Designing a minibinder for a Bacteroidota cyclic nucleotide-binding protein

The site on this Bacteroidota cyclic nucleotide-binding protein poses a problem of mixed chemistry. Its helices display phenylalanines, leucines and methionines among charged and polar side chains, so a binder has to cover hydrophobic surface without leaving polar groups stripped of water and unpaired. Structures and effects on binding here all come from calculation, not from experiment.

Target sequence: MKQLHECISENIQIIKDDLSEIISKFQFRDLKKGEYLLMSGNKCREMAFIESGYLRMFDLADGKEITLWIGSNSSFITSLSSFVFETPNYWNIQAVTDCKLLVISRQAHFELLKRFPKWMEFDNLLLARSFALLEQSMFSQLHTTAQQRYQVLFEENPAIFNHVPLQHIASMLGIMPETLSRLRKNLSRPIS

Starting binder: MMTEEEKKEEYEFKKYYFDKLLSFAVDRIEELIKNGTDPEIVKEQISFLIKFIIVLAEIFFPSN

Folding the sequences together gives this model.
């Protein structure tokens, strides 16, 4: 739970005893590559922190997988609308690699919000980040080139290319795997 | 089996999230009106944010 402790304490000022109690509400959960944390049609009753591995969040539209996001270590992942508002869930969350997760139930999360103003402060940061990612995802694909989207991803999370199959990365970027392969070859070659 | 107090607390938390998400969208619209430079891009961004607000309203005030 060291990574979870660091993630929270780096973003809010919180006393040790309160942080320890918050962390105690999380439970370890291992997923094998290909296993699902959440399947479409099932209510989302958990929020997960990724200690290690990669999870992809995707939906099916007209038989095609549309990848919203690929989460990596030290990130939180959930189907936010279903988790908070209990709306129907359309998202799948699947392990792309073997994953070690820390999960908190919806009920435990709401009990922490009631008891710890600092947990509410941290949750606000997660919510703001989720909103910004949604806006950026929806807007970026309308106004950027494949090369621009690749460059941003490479700069922000270069390790993804070593651990996640190319087809899932390409799906998240809204391009064909062949296009992504060409971009990687052309743009990652050193000149000198 | 939720008590009436638990139902009220859960509603207050859902309303809190609704209010926060609404404020993010409204603040973003105000920023775009004030600072946006390309009218066509600004119109598209604001259109998305208005649709986001409509979806929030449908979640919190569902049709029949």
């Amino acid at each position: 739970m060291k990574q979870l402790h660091e993630c929270i304490s780096e973003n809010i000022q919180i006393i040790k005893d309160d942080l320890s109690e918050i962390i105690s509400k999380f439970q370890f959960r291992d997923l094998k590559k290909g296993e699902y944390l959440l399947m479409s049609g099932n209510k989302c009753r958990e929020m997960a922190f990724i200690e290690s591995g990669y999870l992809r969040m995707f939906d099916l539209a007209d038989g095609k997988e549309i990848t919203l996001w690929i989460g990596s270590n030290s990130s939180f992942i959930t189907s936010l609308s279903s988790f908070v508002f209990e709306t129907p869930n359309y998202w799948n969350i699947q392990a792309v690699t073997d994953c070690k997760l820390l999960v908190i139930s919806r009920q435990a999360h709401f009990e922490l919000l009631k008891r710890f103003p600092k947990w509410m402060e941290f949750d606000n940061l997660l919510l703001a980040r989720s909103f910004a990612l949604l806006e950026q995802s929806m807007f970026s694909q309308l106004h950027t080139t494949a090369q621009q989207r690749y460059q941003v991803l490479f700069e922000e999370n270069p390790a993804i290319f070593n651990h996640v199959p190319l087809q899932h990365i390409a799906s998240m970027l809204g391009i064909m795997p062949e296009t992504l392969s060409r971009l990687r070859k052309n743009l990652s070659r050193p000149i000198s | 089996m939720m008590t009436e107090e638990e139902k009220k607390e859960e509603y207050e938390f859902k309303k809190y999230y609704f209010d926060k998400l609404l404020s993010f969208a409204v603040d973003r619209i105000e920023e775009l009106i004030k600072n946006g430079t390309d009218p066509e891009i600004v119109k598209e961004q604001i259109s998305f944010l208005i649709k986001f607000i409509i979806v929030l309203a449908e979640i919190f005030f569902p049709s029949n």

The 64-residue binder lays two helices across the site. From helix 1, Y17 reaches into a cluster around target F85, L113 and L127, F24 meets target F131, and E9, E10, K14 and R28 form salt bridges. Helix 2 brings F48, L49 and F52 against the target stretch from F131 to F139. Each round makes substitutions in the current lead, the best binder so far, and is judged against it.

Round 1. With E10D/F13M/K20T, predicted affinity rises, and the variant becomes the current lead. All three positions lie in helix 1. The shorter D10 keeps the salt bridge to target R106 and remains near target E86, but gives up contact with target F110. M13 covers target F110, L113 and K114 as the phenylalanine did, while T20, like the lysine, only grazes target N124 and L127. Elsewhere, binder L56 picks up target F85, and binder L21 loses target F85 and L127. These contacts do not clearly explain the gain, and no single substitution can claim it.

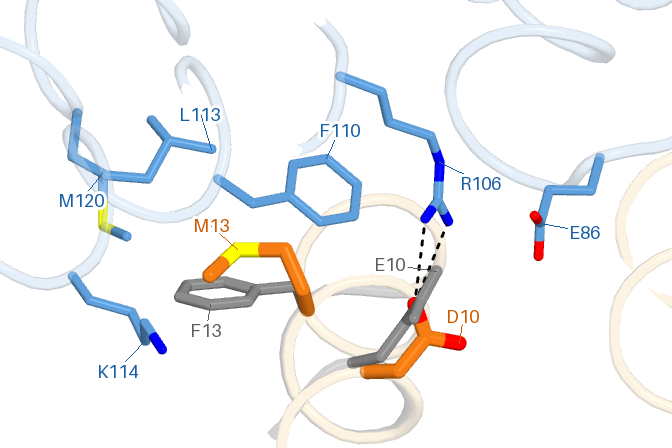
F13M and E10D beside target E86, R106, F110, L113, K114 and M120, with old side chains gray, new ones orange and target residues blue. Dashes in these pictures mark polar contacts in a single prediction; only those that persist from model to model count as bonds in the text.

Round 2. L49D is predicted to be very damaging, so the leucine stays. In the current lead, this helix 2 residue rests against target F131, whereas the variant cannot be placed reliably on the target. Aspartate probably removes hydrophobic cover from that ring and adds a charge that is costly to bury.

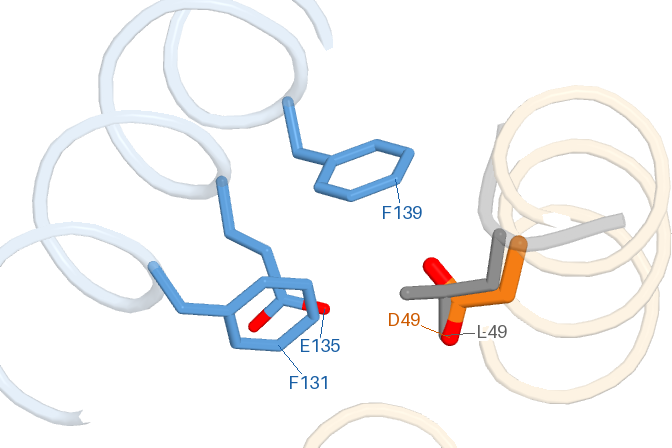
L49D near target F131, E135 and F139.

Round 3. L56Y makes the modelled interaction much weaker and is discarded. Leucine and tyrosine both contact target F85 from helix 2, but in the variant, binder M13 loses its contact with target K114. The larger ring may nudge the binder out of register, although one lost contact hardly accounts for so large an effect.

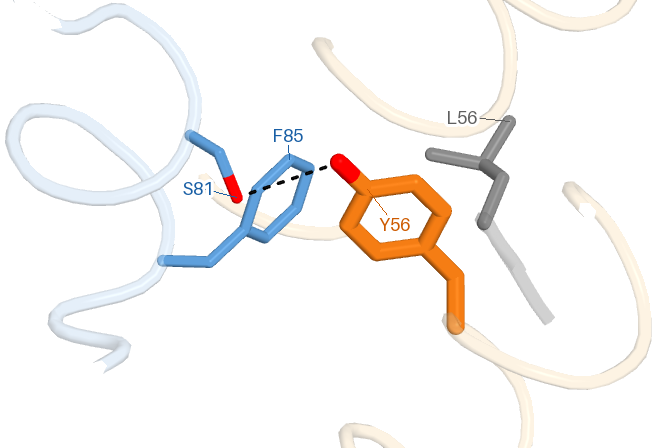
L56Y beside target S81 and F85.

Round 4. After D10L, predicted affinity falls steeply, and the current lead stands. The aspartate pairs with target R106, despite the like charge of target E86 nearby. No trustworthy complex emerges with leucine, which cannot form a salt bridge. Since both glutamate and aspartate make that bridge, the negative charge seems to be what matters here.

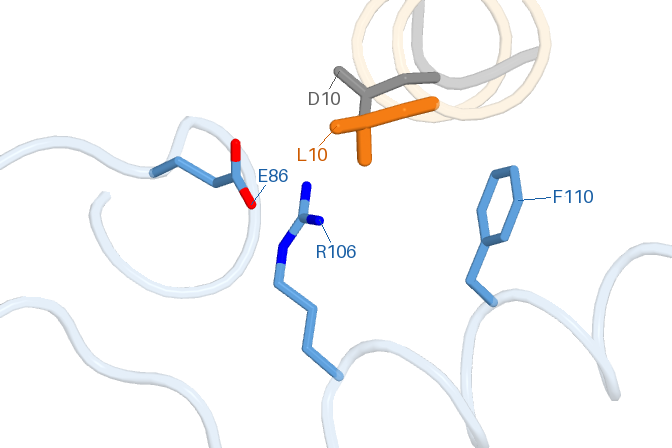
D10L with target E86, R106 and F110.

Round 5. Y16L is expected to hurt badly and is not kept. The helix 1 tyrosine lies against target M120, while the leucine variant has no dependable binding geometry. Leucine is hydrophobic too, so the position may need the reach of the ring or its hydroxyl; in the starting design, this tyrosine also hydrogen-bonds to target N124.

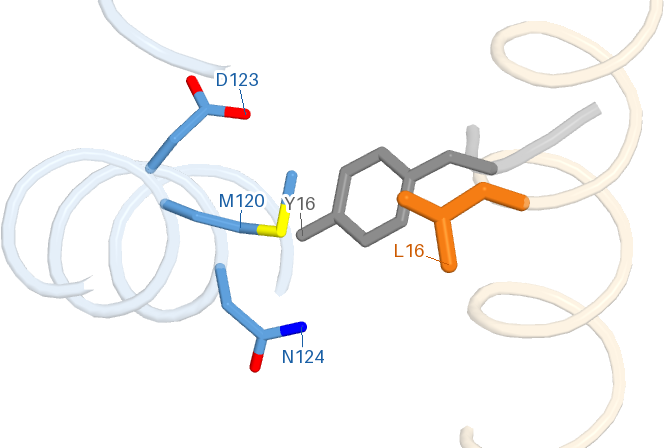
Y16L, overlaid on the earlier design's pose, near target M120, D123 and N124.

Round 6. With Y17W, the modelled interaction gets far weaker, and tyrosine is retained. Binder Y17 is surrounded by target V84, F85, F110, L113 and L127, and hydrogen-bonds to target H109 and D123. The variant's placement is uncertain, but a bulkier indole, lacking the hydroxyl, probably matches neither the shape of this pocket nor its polar groups.

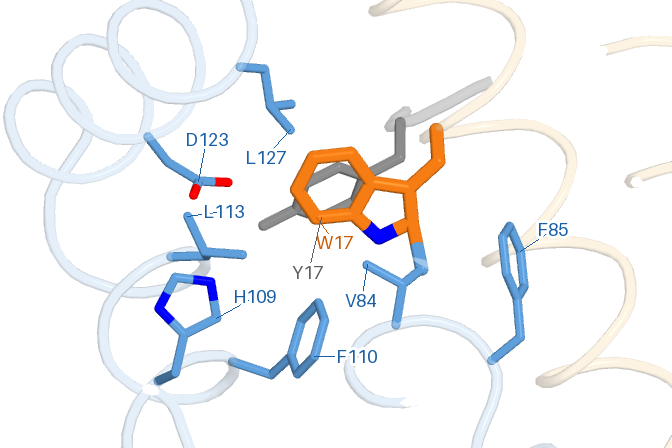
Y17W among target V84, F85, H109, F110, L113, D123 and L127.

Round 7. K14N/F48W sharply lowers predicted affinity, and neither substitution is carried forward. On helix 1, N14 still touches target F85 but loses the lysine's salt bridge to target E86, along with its unfavorable proximity to target R106. On helix 2, W48 keeps target L134 and M138 while exchanging target E135 for F139. Binder Y16 gains a hydrogen bond to target D123. The missing bridge or the bulkier ring could be responsible; this round cannot separate them.

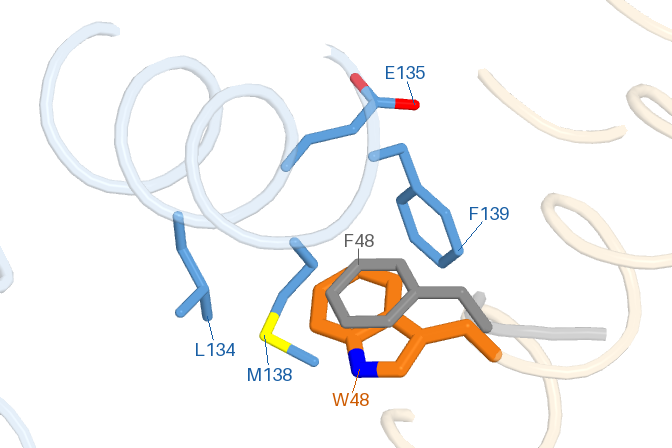
F48W against target L134, E135, M138 and F139.

Round 8. K14F/L56F is predicted to be severely damaging, leaving the current lead unchanged. Both original side chains touch target F85, and the lysine also pairs with target E86. The variant yields no convincing arrangement. Two new rings could crowd target F85, and the salt bridge is necessarily forfeited. Both ideas fit rounds 3 and 7, though neither is isolated here.

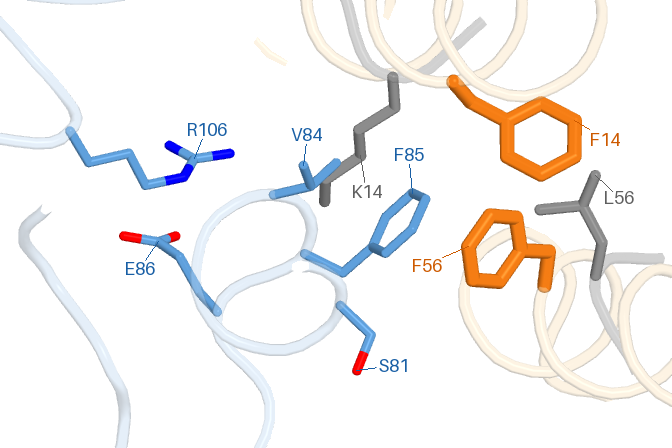
K14F and L56F around target S81, V84, F85, E86 and R106.

Round 9. For E9Y/Y16Q/F60I, the modelled interaction weakens greatly, and all three are dropped. In the current lead, binder E9 pairs with target K114, Y16 covers target M120, and F60 on helix 2 only brushes target F85. Without a reliable model of the variant, the cause stays open, but replacing Y16 is a reasonable suspect after round 5.

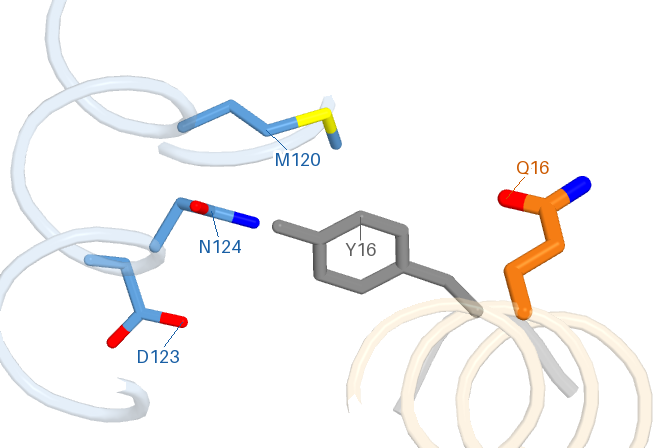
Y16Q, superimposed on the earlier design's pose, with target M120, D123 and N124.

Round 10. F24T brings a large fall in predicted affinity, so phenylalanine remains. Its ring extends from helix 1 across target L127, A128 and F131. How the variant would sit is unclear, but threonine is probably too small and polar to cover this patch, and its branched side chain is less suited to a helix.

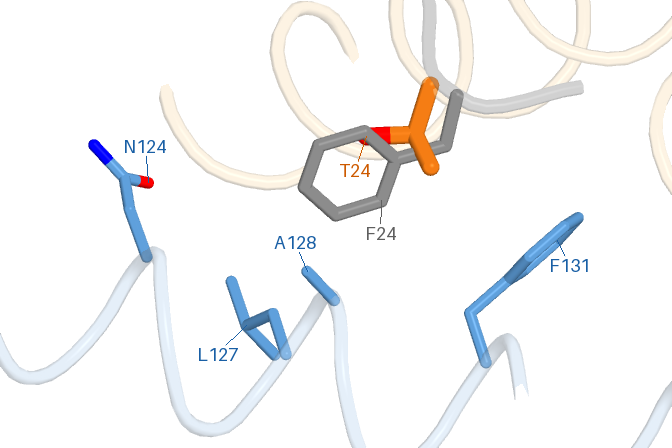
F24T facing target N124, L127, A128 and F131.

Round 11. T20H is expected to hurt considerably and is set aside. The helix 1 threonine makes only glancing contact with target N124 and L127, and the histidine variant cannot be positioned with confidence. The contacts offer little explanation. Because the starting design accommodates a long, flexible lysine here, the rigid ring may be more of a problem than size alone.

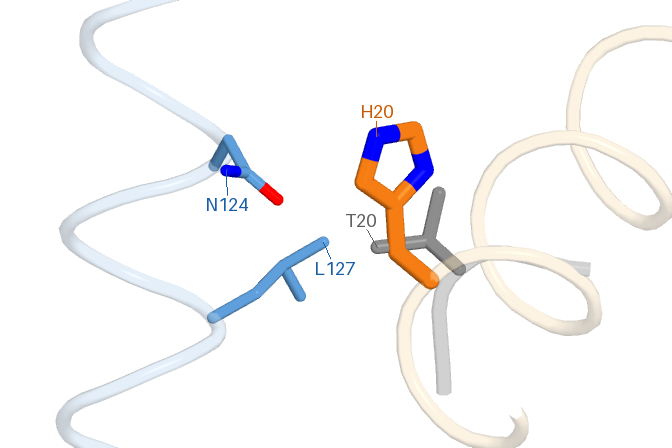
T20H next to target N124 and L127.

Round 12. L49Y is predicted to be advantageous and joins the current lead. Where leucine touches only target F131, tyrosine reaches target F131, E135 and F139 and hydrogen-bonds to E135. Its neighbors adjust: binder R28 gains target F131, and F48 gains target F139. Meanwhile, binder A25 loses its packing with target F131, I41 loses target F139, and E44 loses its hydrogen bond to target H143. Tyrosine plausibly suits this spot by offering a ring to the phenylalanines and a donor to the glutamate, neither of which the aspartate of round 2 supplies.

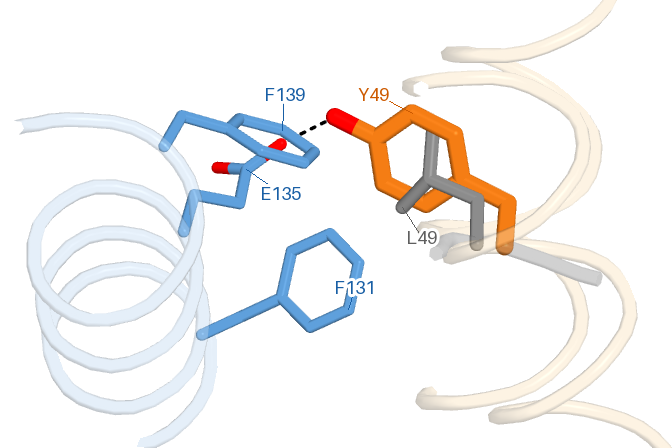
L49Y near target F131, E135 and F139.

Round 13. With A25K/I59M, predicted affinity drops markedly, and the pair is rejected. A25 on helix 1 now scarcely reaches target F131, while I59 on helix 2 sits against target F85 and the loop residue T87. The variant has no well-defined bound position. Lysine could bring bulk and charge too near target F131, or flexible methionine could fit less snugly than isoleucine.

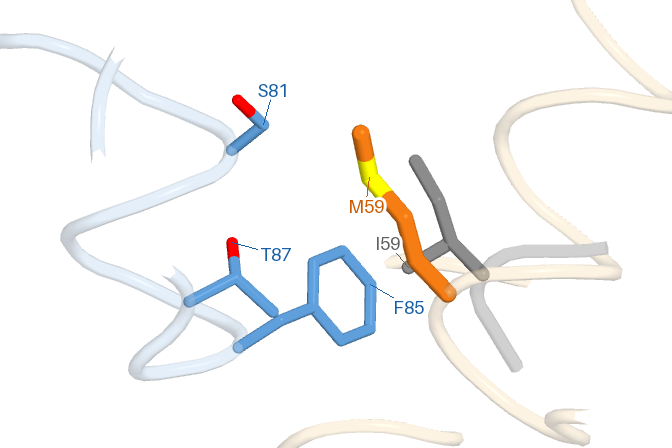
I59M beside target S81, F85 and T87.

Round 14. Y17L/I59W leaves the modelled interaction far weaker, so the current lead holds. No credible complex is available to inspect. Leucine cannot reproduce the hydrogen bonds from binder Y17 to target H109 and D123, which agrees with the need for tyrosine suggested by round 6. Tryptophan may also be too large for the space I59 occupies beside target F85 and T87.

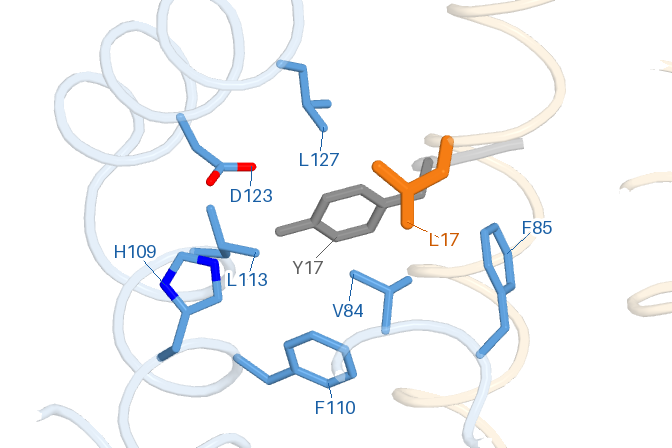
Y17L, placed on the earlier design's pose, among target V84, F85, H109, F110, L113, D123 and L127.

Round 15. M13I/Q45K is expected to help, and both substitutions are kept. On helix 1, I13 retains target F110 and K114 but loses the methionine's contact with target L113. On helix 2, K45 keeps the glutamine's contact with target F139 and extends to the target loop residue L142, which binder E44 now touches as well. The lysine makes no salt bridge, so any contribution may come from its long hydrocarbon stem, but the gain belongs to the pair.

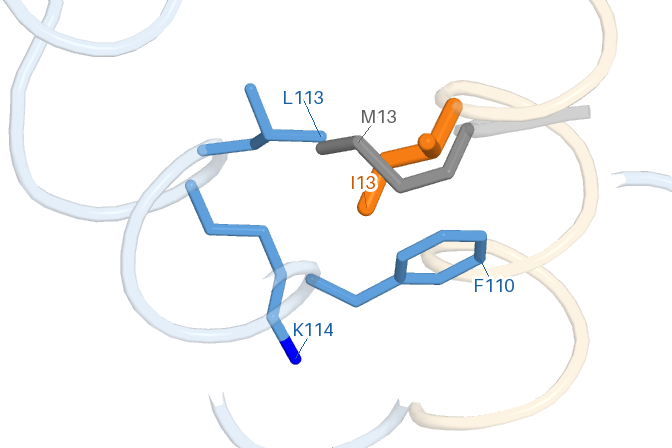
M13I against target F110, L113 and K114.

The best design is the one from round 15, with a far stronger modelled interaction than the start and a confidently predicted interface. It differs from the starting binder by E10D/F13I/K20T/Q45K/L49Y.

Final binder: MMTEEEKKEDYEIKKYYFDTLLSFAVDRIEELIKNGTDPEIVKEKISFYIKFIIVLAEIFFPSN

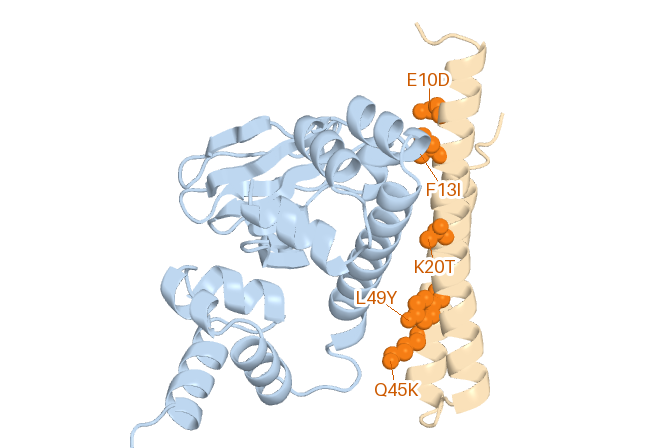
The final complex, with the target pale blue, the binder pale orange and side chains that differ from the start as orange spheres.

The predictions favor a binder that covers this target's hydrophobic surface with aromatic side chains, using tyrosine where a polar partner adjoins the patch. On helix 1, that means Y17 reaching target H109 and D123, Y16 beside target M120 and N124, and F24 over target L127 and F131. On helix 2, Y49 spans target F131, E135 and F139, and is the only substitution shown to raise predicted affinity by itself. Binder F48 and F52 complete that surface, though neither is tested alone.

Around this core, the models favor an acid at binder position 10 facing target R106. They also retain salt bridges from binder E9, K14 and R28 to target K114, E86 and E135, respectively, whose individual worth is less certain. Binder position 13 accommodates several hydrophobic side chains, and lysine at 45 can reach the target's loop. The changes to avoid, by these predictions, are an aspartate at binder position 49, a small polar residue at 24, a ring at 20 or 56, removal of the acid at 10, and replacement of the tyrosines at 16 and 17.